# Designing a minibinder against an SH3b domain-containing protein

The target is an SH3b domain-containing protein from Alphaproteobacteria.

Target sequence: MKRIILSLFVLFLSCNNASAQNSKDAFTSTGYPVPRFVSIRSSEAYARTGPGKQYPIRYVYQRKNLPVEIVLEYEGWRKIRDQKGEESWVHNSLLSGKRTGLIKSKANVKIMRAPESDSKTMAEIESGAIVEIEECLKGNWCKINAAGYKGWIMRKNLWGIYQNEFFD

Starting binder sequence: DPERRVVLRFPGADGPVLYFDLDKDELTPEEAEKLYRLVEETYRSGLLSREQAEEKVRIIEEAMQ

In silico complex, binder last:
Amino acid sequence: MKRIILSLFVLFLSCNNASAQNSKDAFTSTGYPVPRFVSIRSSEAYARTGPGKQYPIRYVYQRKNLPVEIVLEYEGWRKIRDQKGEESWVHNSLLSGKRTGLIKSKANVKIMRAPESDSKTMAEIESGAIVEIEECLKGNWCKINAAGYKGWIMRKNLWGIYQNEFFD
Amino acid sequence: DPERRVVLRFPGADGPVLYFDLDKDELTPEEAEKLYRLVEETYRSGLLSREQAEEKVRIIEEAMQ
């Protein structure tokens, strides 16, 4: 709360333009929660052992839109956690605020017409697929977009959304 | 029936794989239209040959009868 007040002490940032305060707002985490889910922006993202180009590359993520969890922020760098629990540092420019999820299940996951268990099954999607998350209800259902095909899946089948998180 | 499933992949090796089981339920014209669009998009993306796209269209047409 005090940190929000301190950030909102510069609440005149809504009136501010490209200044030192705008560099803090342009890409910064000061207005965003930590931890939070984001996604890999491009087909390659260098993940380093520390927050800087001087630190060696530990991983190269090669999946555009892969969901990752930001768990720490330092200047232009973000410490991320992937679906396997591996932590590393990536430059903020390699991340996007687009909400995606990774299909996690032992079997194919049903995509439903409506957010109801007795709704028509429209399609099945394989585990490990990346989908866009358009909406998550206060219950067990999220609306997803699988490369243009939209439907509803159960929240439990997604990695990339918190249990009590909902949005439209 | 797995042999009756329409399998669609989207651009990139990591694109989602969707399975449609056209034997389970009657296919409405609206549902068929969505599937035709998906076949067209997948073909334009280079993930289907012309022959593969035509076969998927034929399967959708059979499911509407």
């Amino acid at each position: 709360m005090k940190r929000i007040i301190l950030s909102l002490f510069v609440l005149f940032l809504s009136c501010n333009n490209a200044s030192a305060q705008n560099s803090k707002d342009a890409f910064t985490s000061t207005g965003y929660p930590v931890p939070r889910f984001v996604s890999i922006r491009s087909s390659e993202a260098y993940a380093r052992t520390g927050p800087g180009k001087q630190y060696p590359i530990r991983y190269v993520y090669q999946r555009k839109n892969l969901p990752v969890e930001i768990v720490l922020e330092y200047e232009g760098w973000r410490k991320i956690r992937d679906q396997k629990g591996e932590e590393s540092w990536v430059h903020n420019s390699l991340l996007s605020g687009k909400r995606t999820g990774l299909i996690k299940s032992k079997a194919n996951v049903k995509i439903m017409r409506a957010p109801e268990s007795d709704s028509k099954t429209m399609a099945e999607i394989e585990s490990g697929a990346i989908v866009e998350i358009e909406e998550c209800l206060k219950g067990n259902w999220c609306k997803i977009n699988a490369a243009g095909y939209k439907g509803w899946i159960m929240r439990k089948n997604l990695w990339g959304i918190y249990q009590n998180e909902f949005f439209d | 029936d797995p042999e009756r499933r329409v399998v669609l992949r989207f651009p990139g090796a990591d694109g989602p794989v969707l399975y449609f089981d056209l034997d389970k339920d009657e296919l409405t014209p609206e549902e068929a239209e969505k599937l035709y669009r998906l076949v067209e998009e997948t073909y334009r993306s280079g993930l289907l040959s012309r022959e593969q796209a035509e076969e998927k269209v034929r399967i959708i047409e059979e499911a509407m009868q």

Every structure here, and every judgement of whether a mutation strengthens, weakens or preserves binding, is computed rather than measured.

## Around the binding surface

Trial 1. What is the effect of the binder mutation D14→L on binding?

Prediction: Negative, compared with the parent sequence (the best design so far, here the starting binder). D14 sits in a binder loop, resting against the target's R63 and forming a salt bridge with it. Leucine cannot pair with that positive charge, which probably explains the loss. The variant has no reliable binding pose.

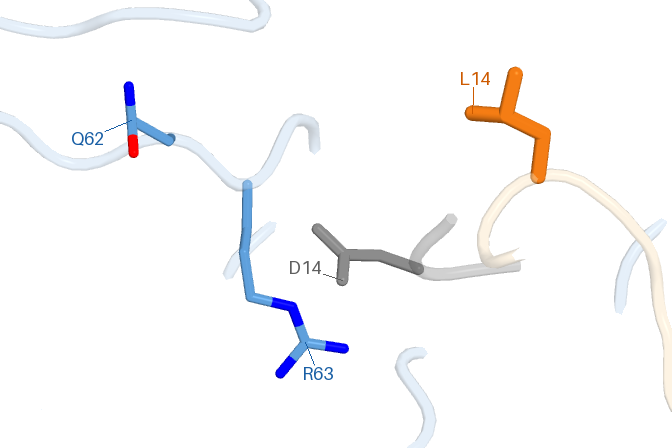
D14→L overlaid on the parent's pose, with the old side chain in gray, the new one in orange and the target's Q62 and R63 in blue. Each close-up shows one of several predicted models, with close polar atoms joined by dashes; the text counts only contacts that most of the models share.

Trial 2. Are F20→S and D25→E together harmful or helpful to the complex?

Prediction: Very harmful. F20, on the binder's second strand, lies against the target's A123 and Y149, while loop residue D25 makes no lasting contact. The variant finds no dependable pose. Replacing a nonpolar ring with a small polar group is the likelier cause, although this trial cannot separate the mutations.

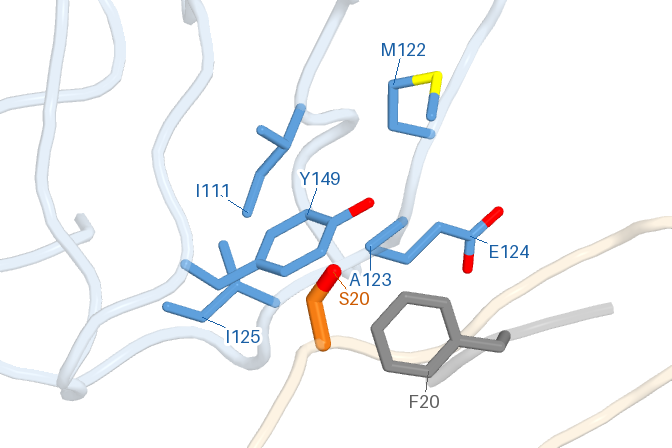
F20→S overlaid on the parent's pose, near the target's M122, A123 and Y149.

Trial 3. Does E31→M cost us anything in binding?

Prediction: Yes, binding is lost to a clear degree. From the binder's first helix, E31 forms salt bridges with the target's R113 and K120 and touches M122. Methionine could suit M122 but offers nothing to the two positive charges, which may be why the binder's placement becomes uncertain.

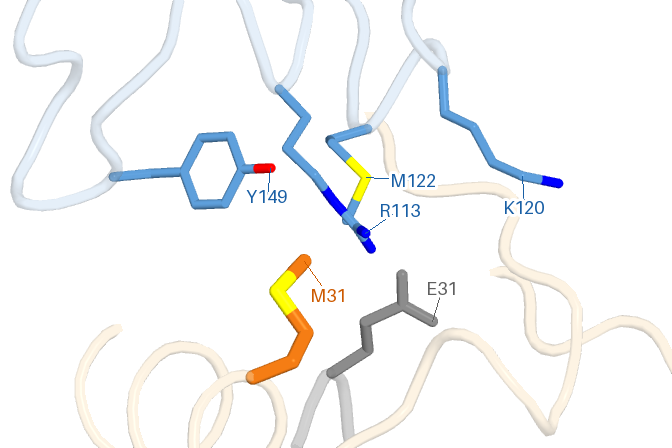
E31→M with the target's R113, K120, M122 and Y149.

## The binder's second strand

Trial 4. Could L18→V weaken the interaction?

Prediction: Yes, it likely weakens it a great deal. The binder's L18 nestles against the target's I125 and Y149. Valine is also hydrophobic, but it is shorter and branches next to the backbone, so it may not reach these partners. No convincing pose emerges.

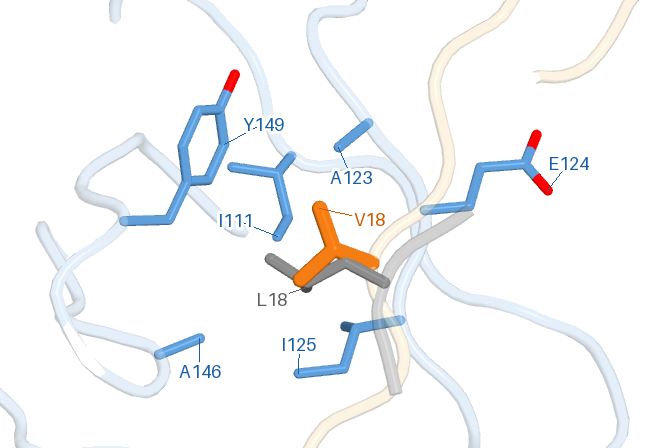
L18→V with the target's A123, I125, A146 and Y149.

Trial 5. What is the effect of L18→F on binding?

Prediction: Strongly negative. Here too the pose is unresolved. Phenylalanine has ample reach toward the target's I125 and Y149, but its ring is broad and rigid. With both a smaller and a larger side chain faring badly, the site seems to select for shape as well as hydrophobicity.

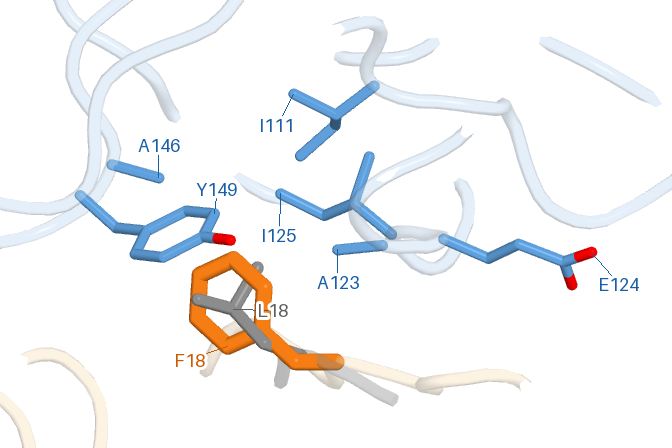
L18→F with the target's A123, I125, A146 and Y149.

Trial 6. Is V17→W harmful or helpful to the complex?

Prediction: Very harmful. The binder's V17 leans on the target's E126, and the tryptophan variant cannot be placed with any certainty. Valine favors strand geometry, and a bulky double ring may crowd the place where the binder's strand meets the target.

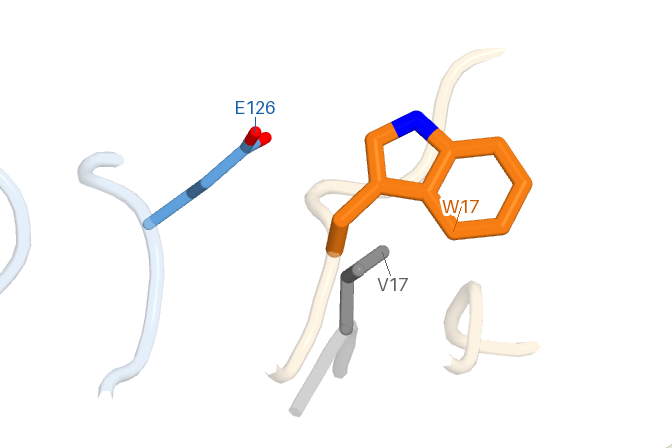
V17→W beside the target's E126.

Trial 7. Does F20→Y cost us anything in binding?

Prediction: Yes, a great deal of binding is lost. Tyrosine only adds a hydroxyl to the ring that meets the target's A123 and Y149, yet no trustworthy pose remains. There may be neither room nor a hydrogen-bond partner for it. Together with the serine variant, this suggests a need for a wholly nonpolar side chain.

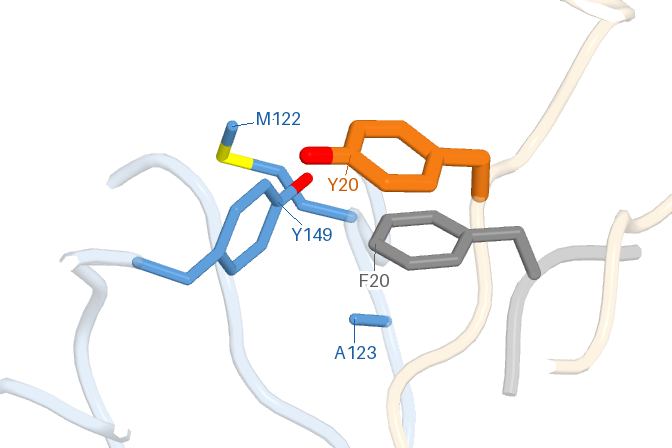
F20→Y with the target's M122, A123 and Y149.

Trial 8. Could L18→K with E26→K weaken the interaction?

Prediction: Yes, it likely weakens it severely. One lysine puts a charge where leucine meets the target's I125 and Y149. The other reverses the charge of a binder loop residue that just grazes the target's positive K120. Either could contribute, and the variant has no settled pose to tell us more.

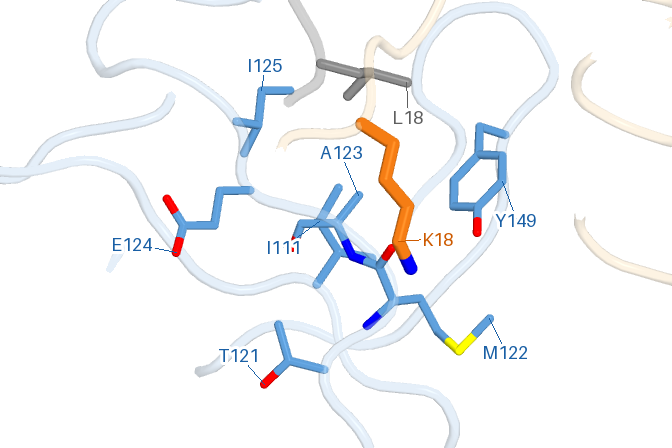
L18→K overlaid on the parent's pose, near the target's I111, A123, I125 and Y149.

## The binder's first strand

Trial 9. What is the effect of F10→W on binding?

Prediction: Strongly negative. F10, on the binder's first strand, rests on the target's A147. Tryptophan keeps the aromatic character but adds bulk and a polar nitrogen, perhaps more than this spot accepts. The modelled complex becomes unreliable.

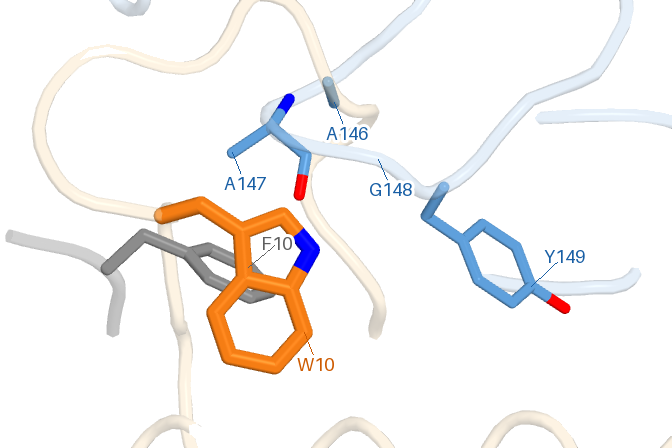
F10→W overlaid on the parent's pose, near the target's A146, A147, G148 and Y149.

Trial 10. Is F10→Y harmful or helpful to the complex?

Prediction: Harmful, though less so than tryptophan. The pose is again in doubt. Both replacements enlarge the side chain and bring a polar group near the methyl of the target's A147, so plain phenylalanine appears to fit better.

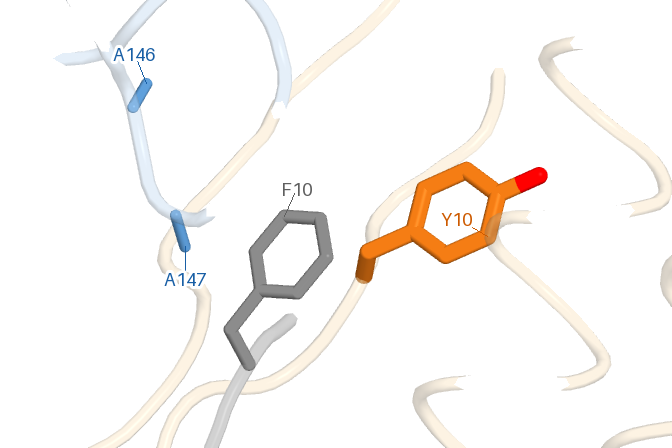
F10→Y overlaid on the parent's pose, beside the target's A146 and A147.

Trial 11. Does G12→L cost us anything in binding?

Prediction: No, it gains a great deal, and the variant becomes the parent sequence. Glycine has no side chain and makes no steady contact from the first strand. Leucine reaches the target's I125, and covering that hydrophobic surface plausibly drives the gain.

The neighbors adjust too. The binder's P16 now meets the target's G128 and A129, and the backbone of V17 gains a hydrogen bond to the target's E126. Meanwhile, F10 and P16 leave the target's A147, and L18 leaves Y149.

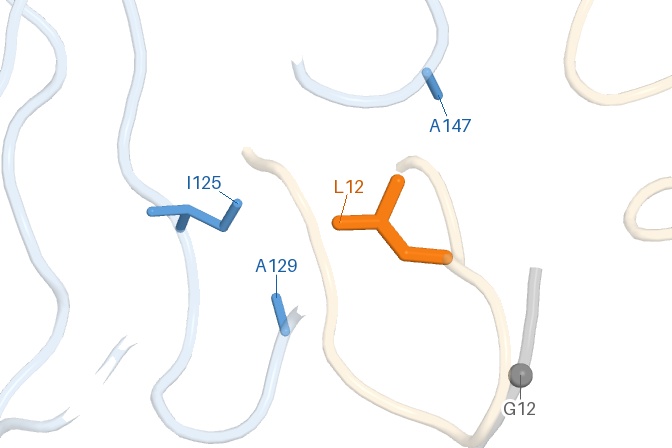
G12→L, with the old binder overlaid on the new pose, near the target's I125, A129 and A147.

## Along the target's I125 and E126

Trial 12. Could V17→T with L18→V weaken the interaction?

Prediction: Yes, it likely weakens it sharply against the new parent sequence. The binder's V17 touches the target's E126 and bonds to it through the backbone, while L18 contacts I125. Threonine resembles valine in shape but is more polar. The variant lacks a credible pose, and since L18→V alone was damaging earlier, threonine's share is unknown.

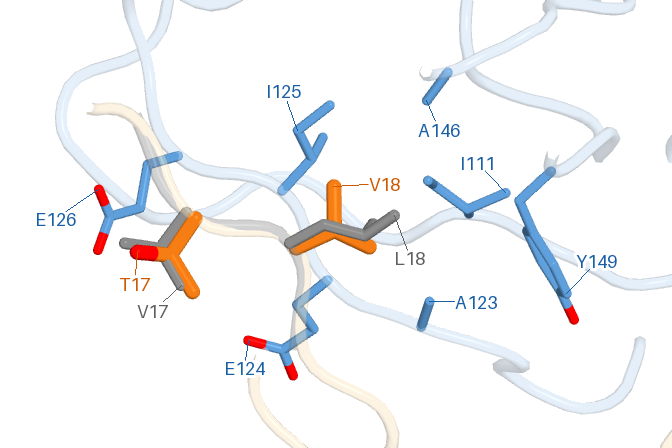
V17→T and L18→V with the target's E124, I125, E126 and Y149.

Trial 13. What is the effect of L18→Y on binding?

Prediction: Strongly negative. A large ring with a polar tip replaces the leucine beside the target's I125, and no clear binding arrangement results. Valine, phenylalanine, lysine and tyrosine have all appeared here in poorer designs, consistent with a snug nonpolar space shaped for leucine.

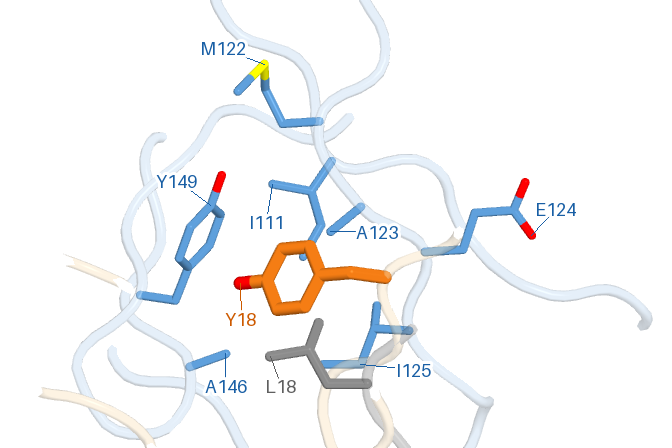
L18→Y overlaid on the parent's pose, near the target's A123, I125, A146 and Y149.

Trial 14. Are P16→I and I60→L together harmful or helpful to the complex?

Prediction: Very harmful. On the binder's second strand, proline sits against the target's G128 and A129, whereas isoleucine meets I125, A146 and A147. Position 60, in the binder's second helix, stays clear of the target with either side chain.

The pose shifts. The binder's L12 moves from I125 to A147, and D14 loses its salt bridge with R63. New contacts from L18 to the target's Y149 and from Y19 to N108 apparently do not compensate. Proline's rigid ring may hold the strand in place, but the second mutation leaves the cause open.

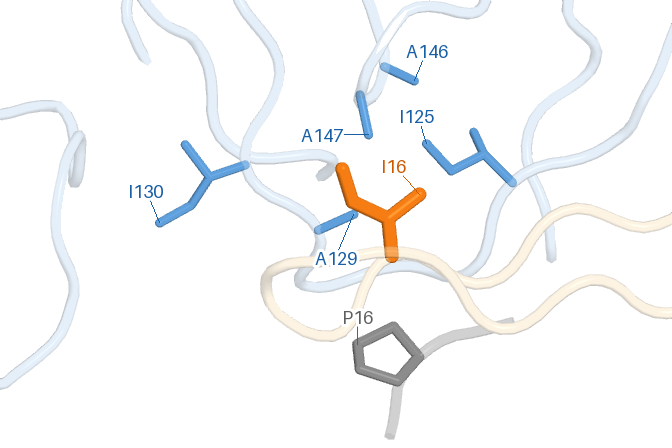
P16→I, with the old binder overlaid on the new pose, near the target's I125, A129, A146 and A147.

## The target's positive charges

Trial 15. Do D14→S and E31→I cost us anything in binding?

Prediction: Yes, binding is clearly reduced. The binder's S14 trades the salt bridge with the target's R63 for a backbone hydrogen bond to it, and also touches I130 and bonds to its backbone. I31 keeps the contact with the target's M122 but gives up the salt bridge with K120.

Elsewhere, the binder's P16 gains E126, F20 touches M122 and D21 pairs with the M122 backbone, while L18 loses I125. The missing charge pairs probably outweigh these additions, in line with trials 1 and 3.

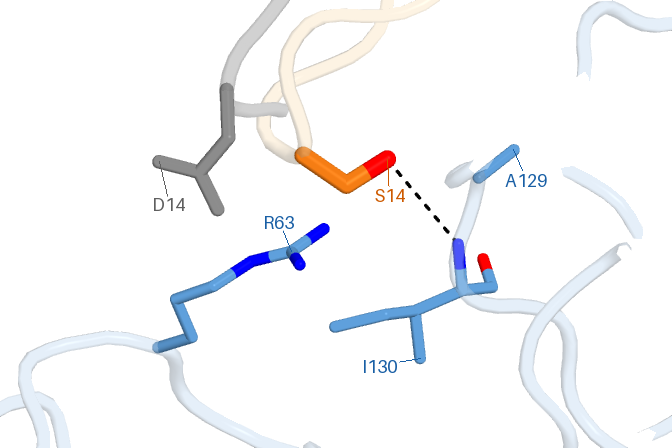
D14→S with the target's R63, A129 and I130.

Trial 16. Could E26→L weaken the interaction?

Prediction: Unlikely; it should stay similar, and the parent sequence is kept. In this parent, the binder's loop residue E26 forms a salt bridge with the target's K120, whereas leucine makes no lasting contact. That bridge seems to add little, perhaps because the binder's E31 also pairs with K120.

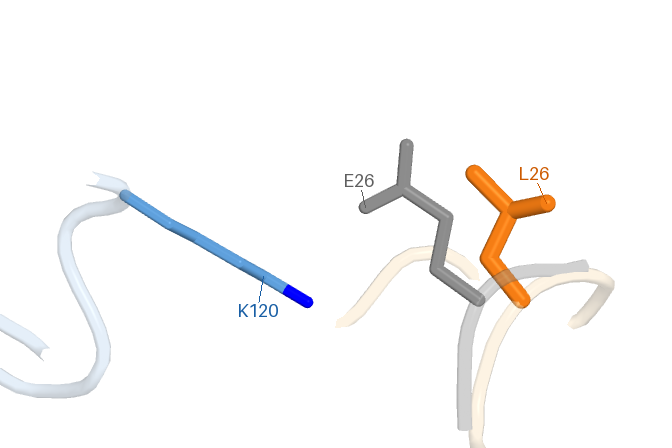
E26→L beside the target's K120.

Trial 17. What is the effect of E26→D with V57→I on binding?

Prediction: Positive, and both mutations pass into the parent sequence. The binder's D26 keeps the salt bridge with the target's K120, rests against that lysine and adds a bridge to R113. The binder's F20 and L22 also gain contact with the target's M122. Position 57, in the second helix, has no steady target contact before or after.

The shorter acid may place its charge better between the two basic residues. However, I57 could help through the binder's own fold, so the credit is shared.

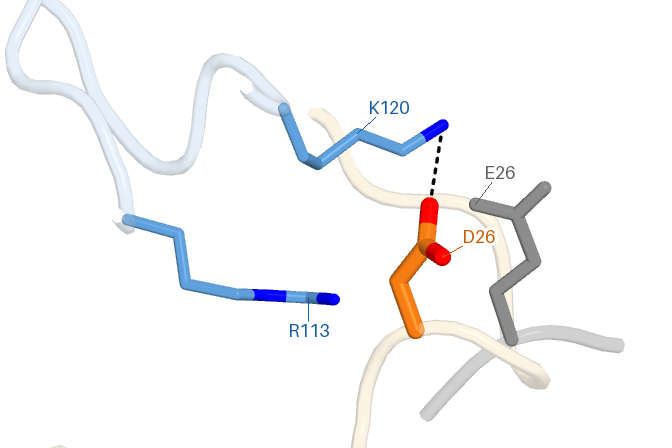
E26→D with the target's R113 and K120.

## What the target wants from a binder

The best design carries G12→L, E26→D and V57→I. It has a confidently modelled interface and is predicted to bind far better than the starting binder.

Final binder sequence: DPERRVVLRFPLADGPVLYFDLDKDDLTPEEAEKLYRLVEETYRSGLLSREQAEEKIRIIEEAMQ

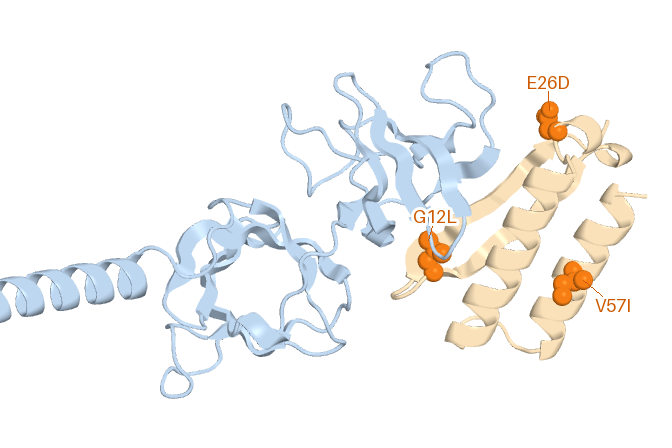
The final complex, with the target in pale blue, the binder in pale orange and the side chains that differ from the start as orange spheres.

The predictions favor a binder strand running alongside the target, with V17 and Y19 pairing through their backbones with the target's E126 and E124. Y19 also hydrogen-bonds to the target's N108. Compact valine suits position 17, and proline at 16 fits against the target's G128 and A129.

Around this strand, they favor closely fitted nonpolar side chains: leucine at 12 on the target's I125, phenylalanine at 20 against M122, A123 and Y149, and L22 on M122. Phenylalanine at 10 and leucine at 18 are worth keeping too. Neither holds a steady target contact in the final model, but every replacement tried fares worse.

Acids are favored at binder position 14, facing the target's R63, and at 26, where aspartate reaches R113 and K120, although losing the charge at 26 is tolerated. Glutamate remains preferred at 31, where it now touches the target's M122 and hydrogen-bonds to Y149. On the same helix, K34, L38 and E41 cover the target's Y149 and A147.

The predictions argue against removing the charge at 14 or 31, adding bulk at 17, reshaping the leucine at 18, or giving the rings at 10 and 20 extra size or polar groups.